# Mutating a nanobody against a Pseudomonas aeruginosa toxin domain

The target is a polymorphic toxin type 46 domain-containing protein from Pseudomonas aeruginosa.

Target sequence: NAPGKNLWQYQSPGAPQGNWYTLSPRVQPTELGINPMGTNRAANTIEPKVLNSYRTTQKVEVLRSTAAPTDDFWSVKGQSYPAKGGAQQLFSNEKGSFGLLPREGS

Starting nanobody, numbered sequentially along the chain: QVQLQESGGGLVQPGGSLRLSCAASGSVSSIDNTGWYRQAPGKQRELVAAILSDDDILYADSVKGRFTISRDNAKNTVYLQMNSLKPEDTAVYYCTAYSDLFNAQYWGQGTQVTVSS

Folding the sequences together gives this model.
């Protein structure tokens, strides 16, 4: 995709950037096959995943697919979450081609 | 892609032991999280044990102290050692693996464990 494209990614609080993005901030985590809750390892707490906004800084090639359902046993230890899938998702391993945008209200 | 094949299920008396195996094939280096679920008739599928990508090991409260999950990376196989089996452990046991690279969760076809007098 071309430079200047906005993409979004759900991440556990404090987690590093992953490889999977969505084209809309309104897609819900369960539609992406992920648990809406995550583990904040620094605070040792269970918190909602954060929706981070990214902007492409150069042309980035992505693979588009439909998210599969999961039983997410890894986002919150000891708590399995049956996520539905069904939303479009984008894959890129070119993390350096995305600039993290500031969160609203900060 | 990842394929998972369970083995080791069967009929056992209460107090007995079984060892389940889950052999992974295909893109096995892509597996980040792996574990075992079980489903008894009329019940929802539940997590039994897991090994996470940070090597943390999790157990359901109902199996702690009786079940042990382990992994042999050379054989791409995950094991569930089940000791002190009870009738309430009767279920179909499913091996599962998640790959962040493929954003996909894979399942075996299941193996029946029956604990009965």
């Amino acid at each position: 995709n071309a430079p200047g494209k906005n993409l979004w990614q759900y991440q556990s609080p404090g987690a590093p950037q992953g490889n999977w993005y969505t084209l809309s901030p309104r897609v819900q985590p369960t539609e992406l096959g992920i648990n809406p809750m995550g583990t904040n390892r620094a605070a040792n707490t269970i918190e909602p995943k954060v929706l981070n906004s990214y902007r492409t800084t150069q042309k980035v090639e992505v693979l588009r697919s439909t998210a599969a359902p999961t039983d997410d046993f890894w986002s919150v230890k000891g708590q399995s979450y049956p996520a539905k899938g069904g939303a479009q998702q984008l894959f890129s391993n070119e993390k350096g081609s995305f600039g993290l945008l500031p969160r609203e209200g900060s | 892609q990842v394929q998972l094949q369970e083995s080791g299920g069967g009929l056992v008396q209460p107090g007995g032991s079984l060892r389940l195996s889950c052999a992974a094939s295909g893109s096995v280096s892509s597996i980040d999280n792996t574990g075992w679920y079980r489903q008894a008739p009329g019940k929802q599928r539940e997590l039994v044990a897991a090994i996470l990508s940070d090597d943390d090991i999790l157990y359901a409260d109902s199996v702690k102290g009786r079940f042990t999950i382990s992994r042999d990376n050379a054989k791409n196989t995950v094991y569930l050692q089940m000791n002190s089996l009870k009738p309430e452990d009767t279920a179909v046991y499913y091996c599962t693996a998640y790959s962040d690279l493929f954003n996909a969760q894979y399942w075996g076809q299941g193996t029946q464990v029956t604990v009965s007098s």

All structures and binding changes here are computed predictions, not laboratory measurements.

## Step 1: T96I and Q105D

In the binder's CDR3, T96 rests against target F73, while Q105 contacts target T70, D71 and W74 and hydrogen-bonds to the D71 backbone. With both mutated, predicted affinity falls sharply, and the parent stays. No reliable pose emerges. An aspartate cannot donate that hydrogen bond and may repel D71, but either mutation could be responsible.

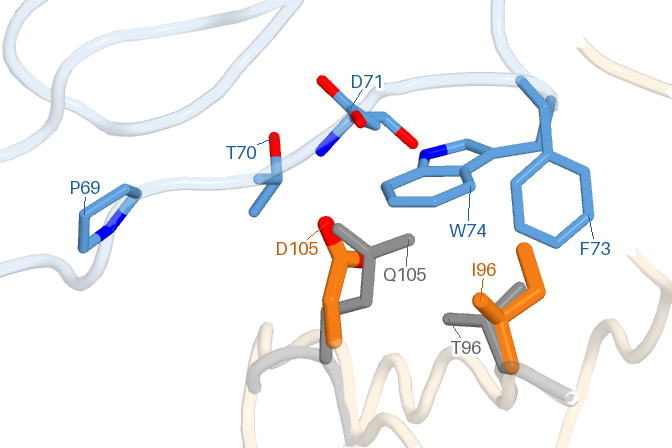
T96I and Q105D overlaid on the parent's pose near target D71, F73 and W74, with old side chains gray, new ones orange and target residues blue. Here and below, any dashes link polar atoms that lie close in one sampled model; a bond that most other predictions lack is treated as absent in the text.

## Step 2: Y98H

Y98, also in CDR3, lies against target W74. Were the binder to take on histidine here, the expected result would be better binding, so this variant becomes the parent. H98 keeps the W74 contact, and binder L101 gains a backbone hydrogen bond to target W20, although binder L52 loses touch with W74. The smaller ring may let the loop settle closer to the target.

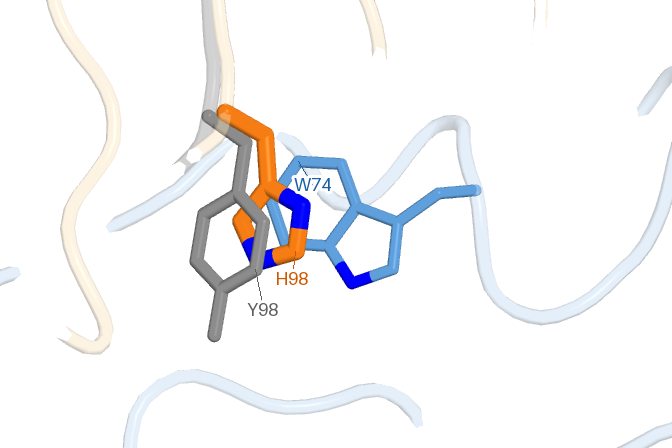
Y98H beside target W74.

## Step 3: N33F and T34M

In CDR1, N33 contacts target F73 and W74, and T34 only grazes F73. Relative to the parent, the pair makes the predicted interaction much weaker and is dropped. The model cannot place the binder with confidence. Two larger side chains may crowd the target's rings, though their effects cannot be separated.

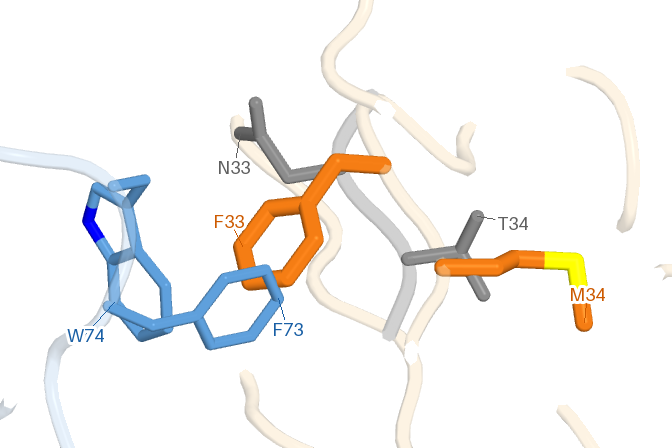
N33F and T34M overlaid on the parent's pose near target F73 and W74.

## Step 4: I57T

I57 in CDR2 has no consistent contact with the target. The threonine variant is predicted to engage about as strongly as the parent, which is retained. T57 brushes target K77, while binder L52 loses its contact with that lysine and binder D54 its salt bridge. Those two interactions therefore look dispensable.

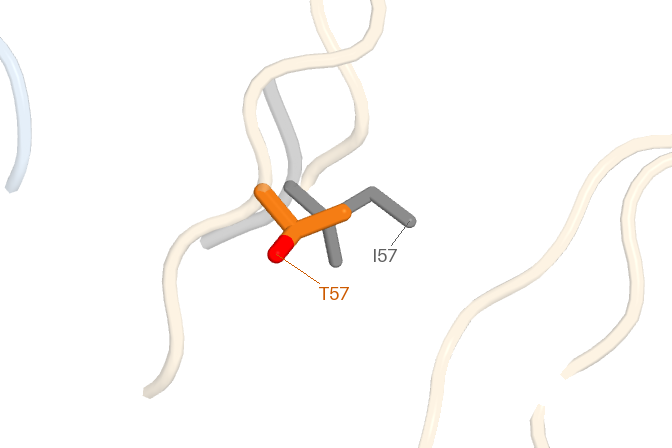
I57T, with no target residue close enough to draw.

## Step 5: D56P

D56 in CDR2 lies against target K77 and forms a salt bridge with it. The proline mutation is classed as strongly affinity-reducing in the prediction and is discarded. It yields no dependable pose. Proline both removes the charge and constrains the backbone, and either could unsettle the loop's hold on K77.

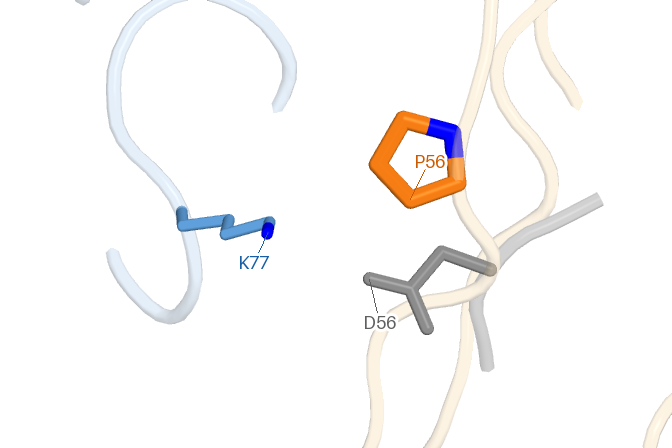
D56P near target K77.

## Step 6: L58I

L58 in CDR2 also leans on target K77. L58I seems to leave predicted affinity intact, and the parent is unchanged. Isoleucine makes the same contact, suggesting that the branching of the side chain matters little.

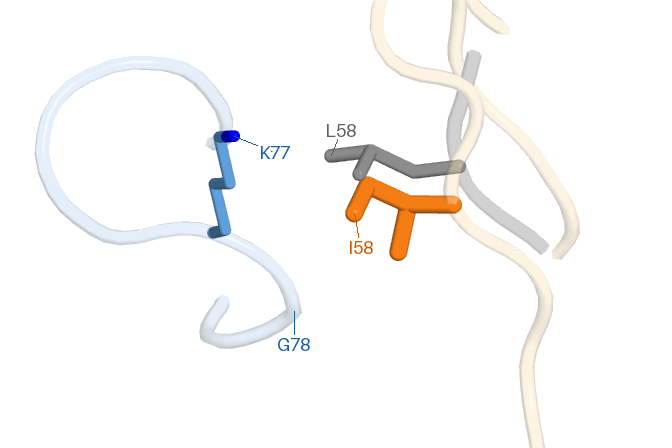
L58I beside target K77 and G78.

## Step 7: L101Q

L101 in CDR3 touches target F91 and hydrogen-bonds through its backbone to target W20. Following L101Q, computed affinity is roughly maintained, so leucine stays. Glutamine gives up F91 but keeps the backbone bond, and binder L52 regains target W74. The hydrophobic contact with F91 appears to add little.

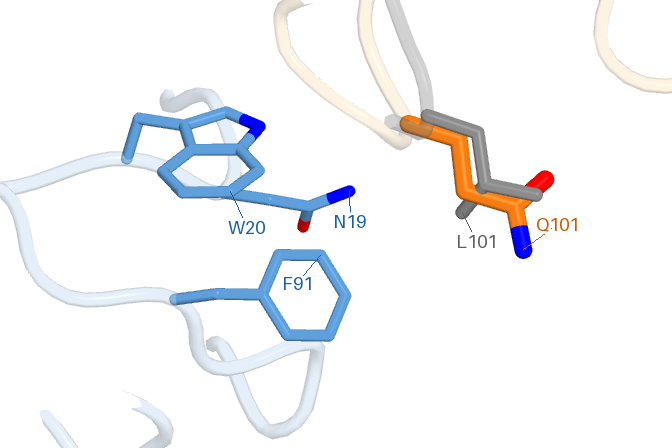
L101Q near target N19, W20 and F91.

## Step 8: D100Q

The neighboring D100 makes its own backbone hydrogen bond to target W20. Glutamine here would bring little change in predicted binding, and it is not adopted. Q100 loses the bond and only skims W20, so neither that bond nor the negative charge seems essential.

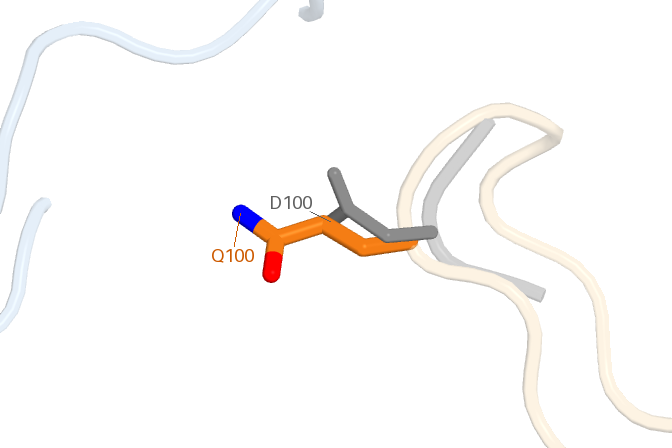
D100Q, with no target residue close enough to draw.

## Step 9: N33G and Q105N

Binder N33 sits against target F73 and W74, and binder Q105 reaches across T70, D71 and W74. Shortening both makes the modelled interaction far weaker than the parent's, and the pair is rejected. No convincing pose is found. Asparagine may fall short of the D71 backbone and glycine may leave a gap, but neither is tested alone.

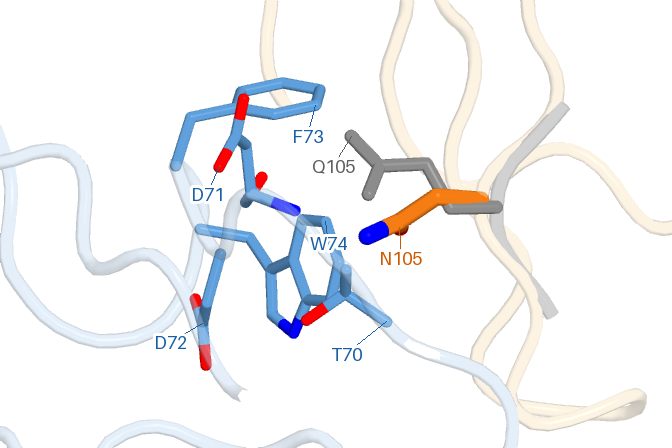
Q105N overlaid on the parent's pose near target T70, D71 and W74.

## Step 10: Q105W

Here Q105, with its hydrogen bond to the target's D71 backbone, is mutated alone. The tryptophan variant is predicted to engage much less strongly than the parent and is set aside. Its pose is uncertain. A bulky, rigid ring probably cannot reproduce the fit and bonding of the slender amide.

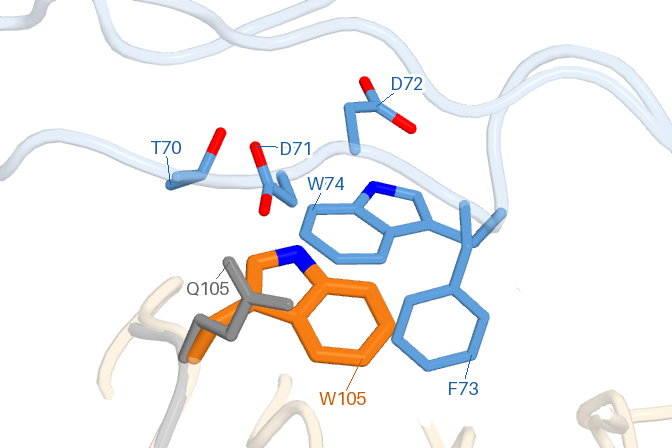
Q105W overlaid on the parent's pose near target T70, D71 and W74.

## Step 11: H98L and Q105S

Both CDR3 residues contact target W74, and Q105 also holds T70 and D71. The prediction classes this pair as strongly affinity-reducing, so the parent remains. The binder has no well-defined placement. Leucine removes a ring from beside W74 and serine lacks glutamine's reach; either or both may be to blame.

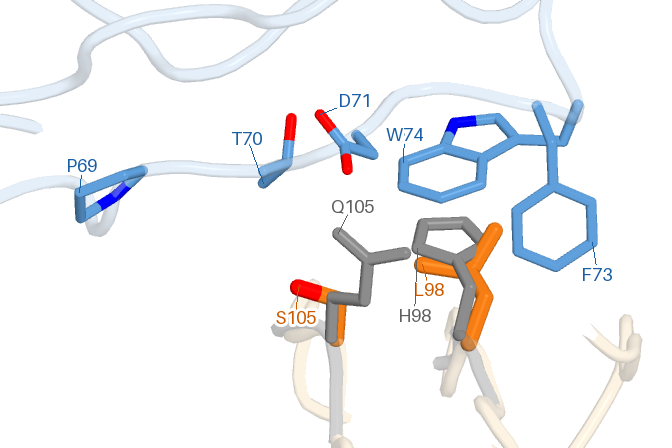
H98L and Q105S overlaid on the parent's pose near target D71, F73 and W74.

## Step 12: L58D

Binder L58 offers target K77 only a nonpolar contact. L58D seems to enhance predicted affinity and becomes the new parent. D58 still lies against K77 and adds a hydrogen bond to the backbone of target G78, while binder D54 loses its salt bridge to K77. The new bond, which neither leucine nor isoleucine side chains can make, plausibly explains the gain, perhaps helped by a negative charge near the lysine.

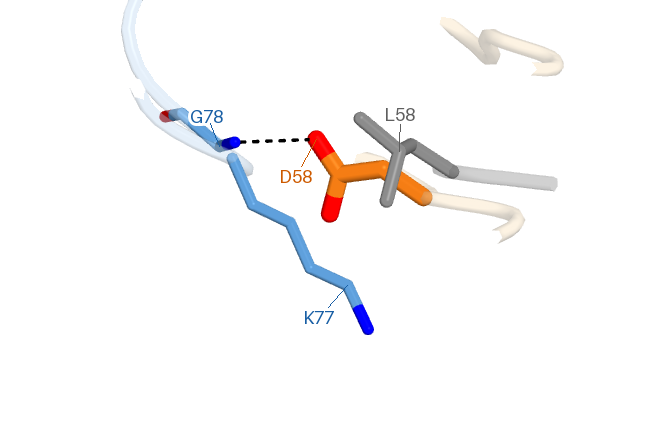
L58D beside target K77 and G78.

## Step 13: Q105L

Binder Q105 still contacts target T70, D71 and W74 and bonds to the D71 backbone. With leucine in its place, predicted affinity decreases steeply, and glutamine is kept. The binder adopts a different pose, in which L105 touches W74 and makes a backbone hydrogen bond to target W20. Leucine is similar in size but has no amide, which suggests that the polar link to D71 helps set the binder's orientation.

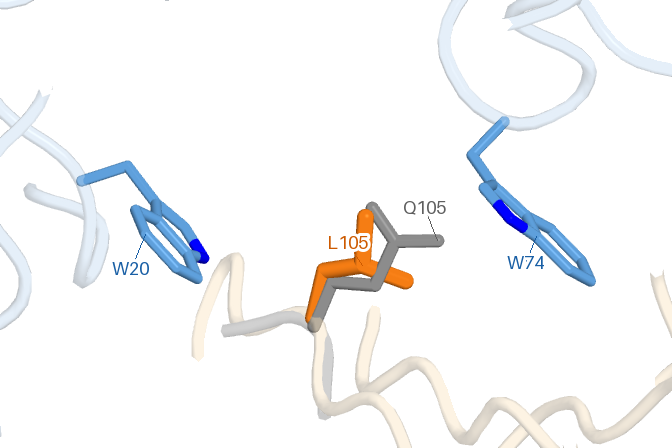
Q105L near target W20 and W74, with the parent overlaid on the variant's pose.

## Step 14: I57L

In the current parent, binder I57 makes a backbone hydrogen bond to target K77. Swapping in leucine would leave expected binding about the same, so the parent stands. L57 keeps the bond, as befits a contact made by the main chain.

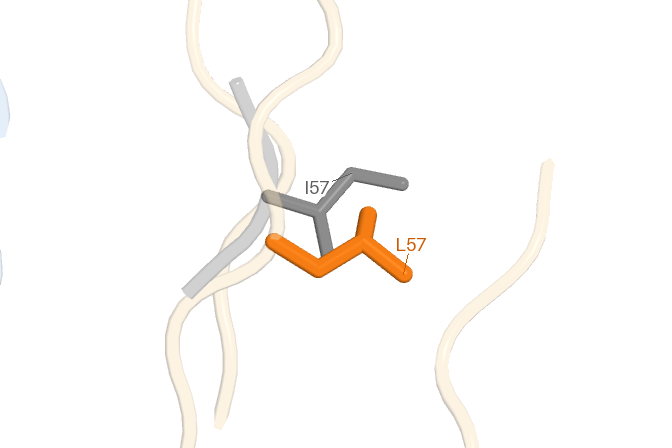
I57L, with no target residue close enough to draw.

## Step 15: N33G and L52F

N33 in CDR1 and L52 in CDR2 both meet target F73, and N33 also touches W74. Against the parent, this pair greatly weakens the predicted interaction and is not carried forward. No trustworthy pose results. Every variant at position 33 fares badly, but each carries a second mutation, and here crowding by F52 is also plausible.

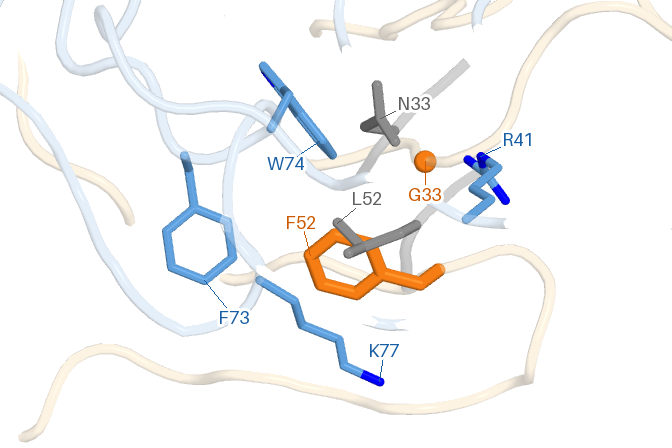
N33G and L52F near target F73, W74 and K77.

## Step 16: G35D

G35 in CDR1 makes only glancing contact with target F73. The aspartate variant is modelled to engage far less strongly than the parent and is dropped. The model settles on no clear pose. Glycine probably leaves room for the F73 ring, and aspartate would push both bulk and charge into that nonpolar space.

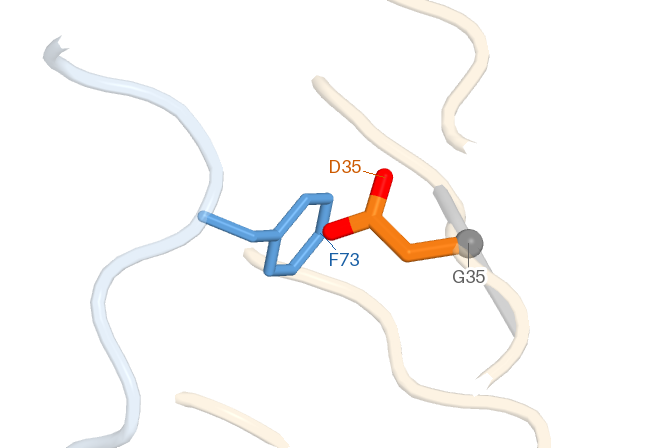
G35D overlaid on the parent's pose near target F73.

## Step 17: D54R and N103R

In CDR2, D54 now forms a salt bridge with target R41. In CDR3, N103 contacts target W20 and hydrogen-bonds to target Q89. The double mutation is classed as affinity-enhancing in the prediction and is kept. R103 preserves both interactions, and its long, charged side chain may suit the W20 ring. R54 lies against R41, trading a salt bridge for neighboring like charges. These contacts do not explain the gain, and neither mutation can be credited alone.

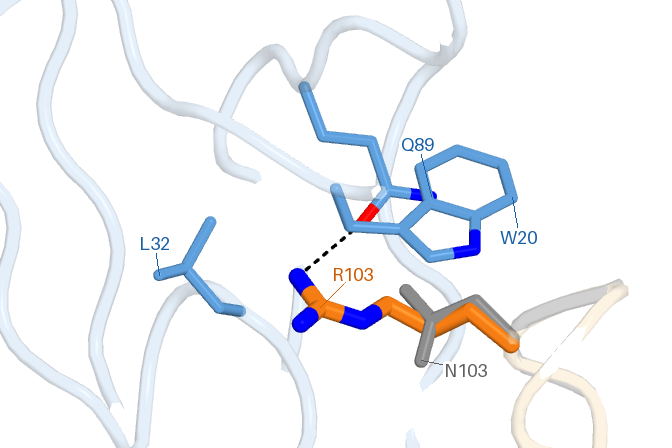
N103R near target W20, L32 and Q89.

## The final design

The best design carries D54R, L58D, Y98H and N103R. It is predicted to bind far better than the starting nanobody, with moderate confidence in the modelled interface.

Final sequence: QVQLQESGGGLVQPGGSLRLSCAASGSVSSIDNTGWYRQAPGKQRELVAAILSRDDIDYADSVKGRFTISRDNAKNTVYLQMNSLKPEDTAVYYCTAHSDLFRAQYWGQGTQVTVSS

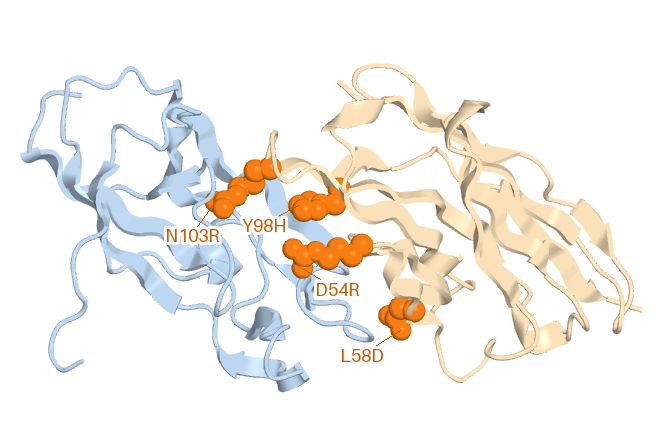
The final complex, with the target pale blue, the binder pale orange and the mutated side chains as orange spheres.

## What this target wants from a binder

The predictions favor a close fit around target F73 and W74, supplied by binder N33, L47, A50, L52, T96 and H98. Histidine is preferred to tyrosine at 98, and glycine to aspartate at 35. Added bulk or charge around F73 looks risky, although most of that evidence comes from paired mutations.

At target D71, the predictions favor glutamine at binder position 105, whose amide reaches the backbone; tryptophan and leucine are each enough to cause a large loss. Framework residues Y37, R45 and W107 also hold D71, but are untested.

Around target K77 and G78, aspartates are favored at binder positions 56 and 58, and proline at 56 is best avoided. Near target W20 and Q89, arginine at 103 is favored, though only in company with R54. Binder positions 57, 100 and 101 tolerate the substitutions tried, with no predicted gain.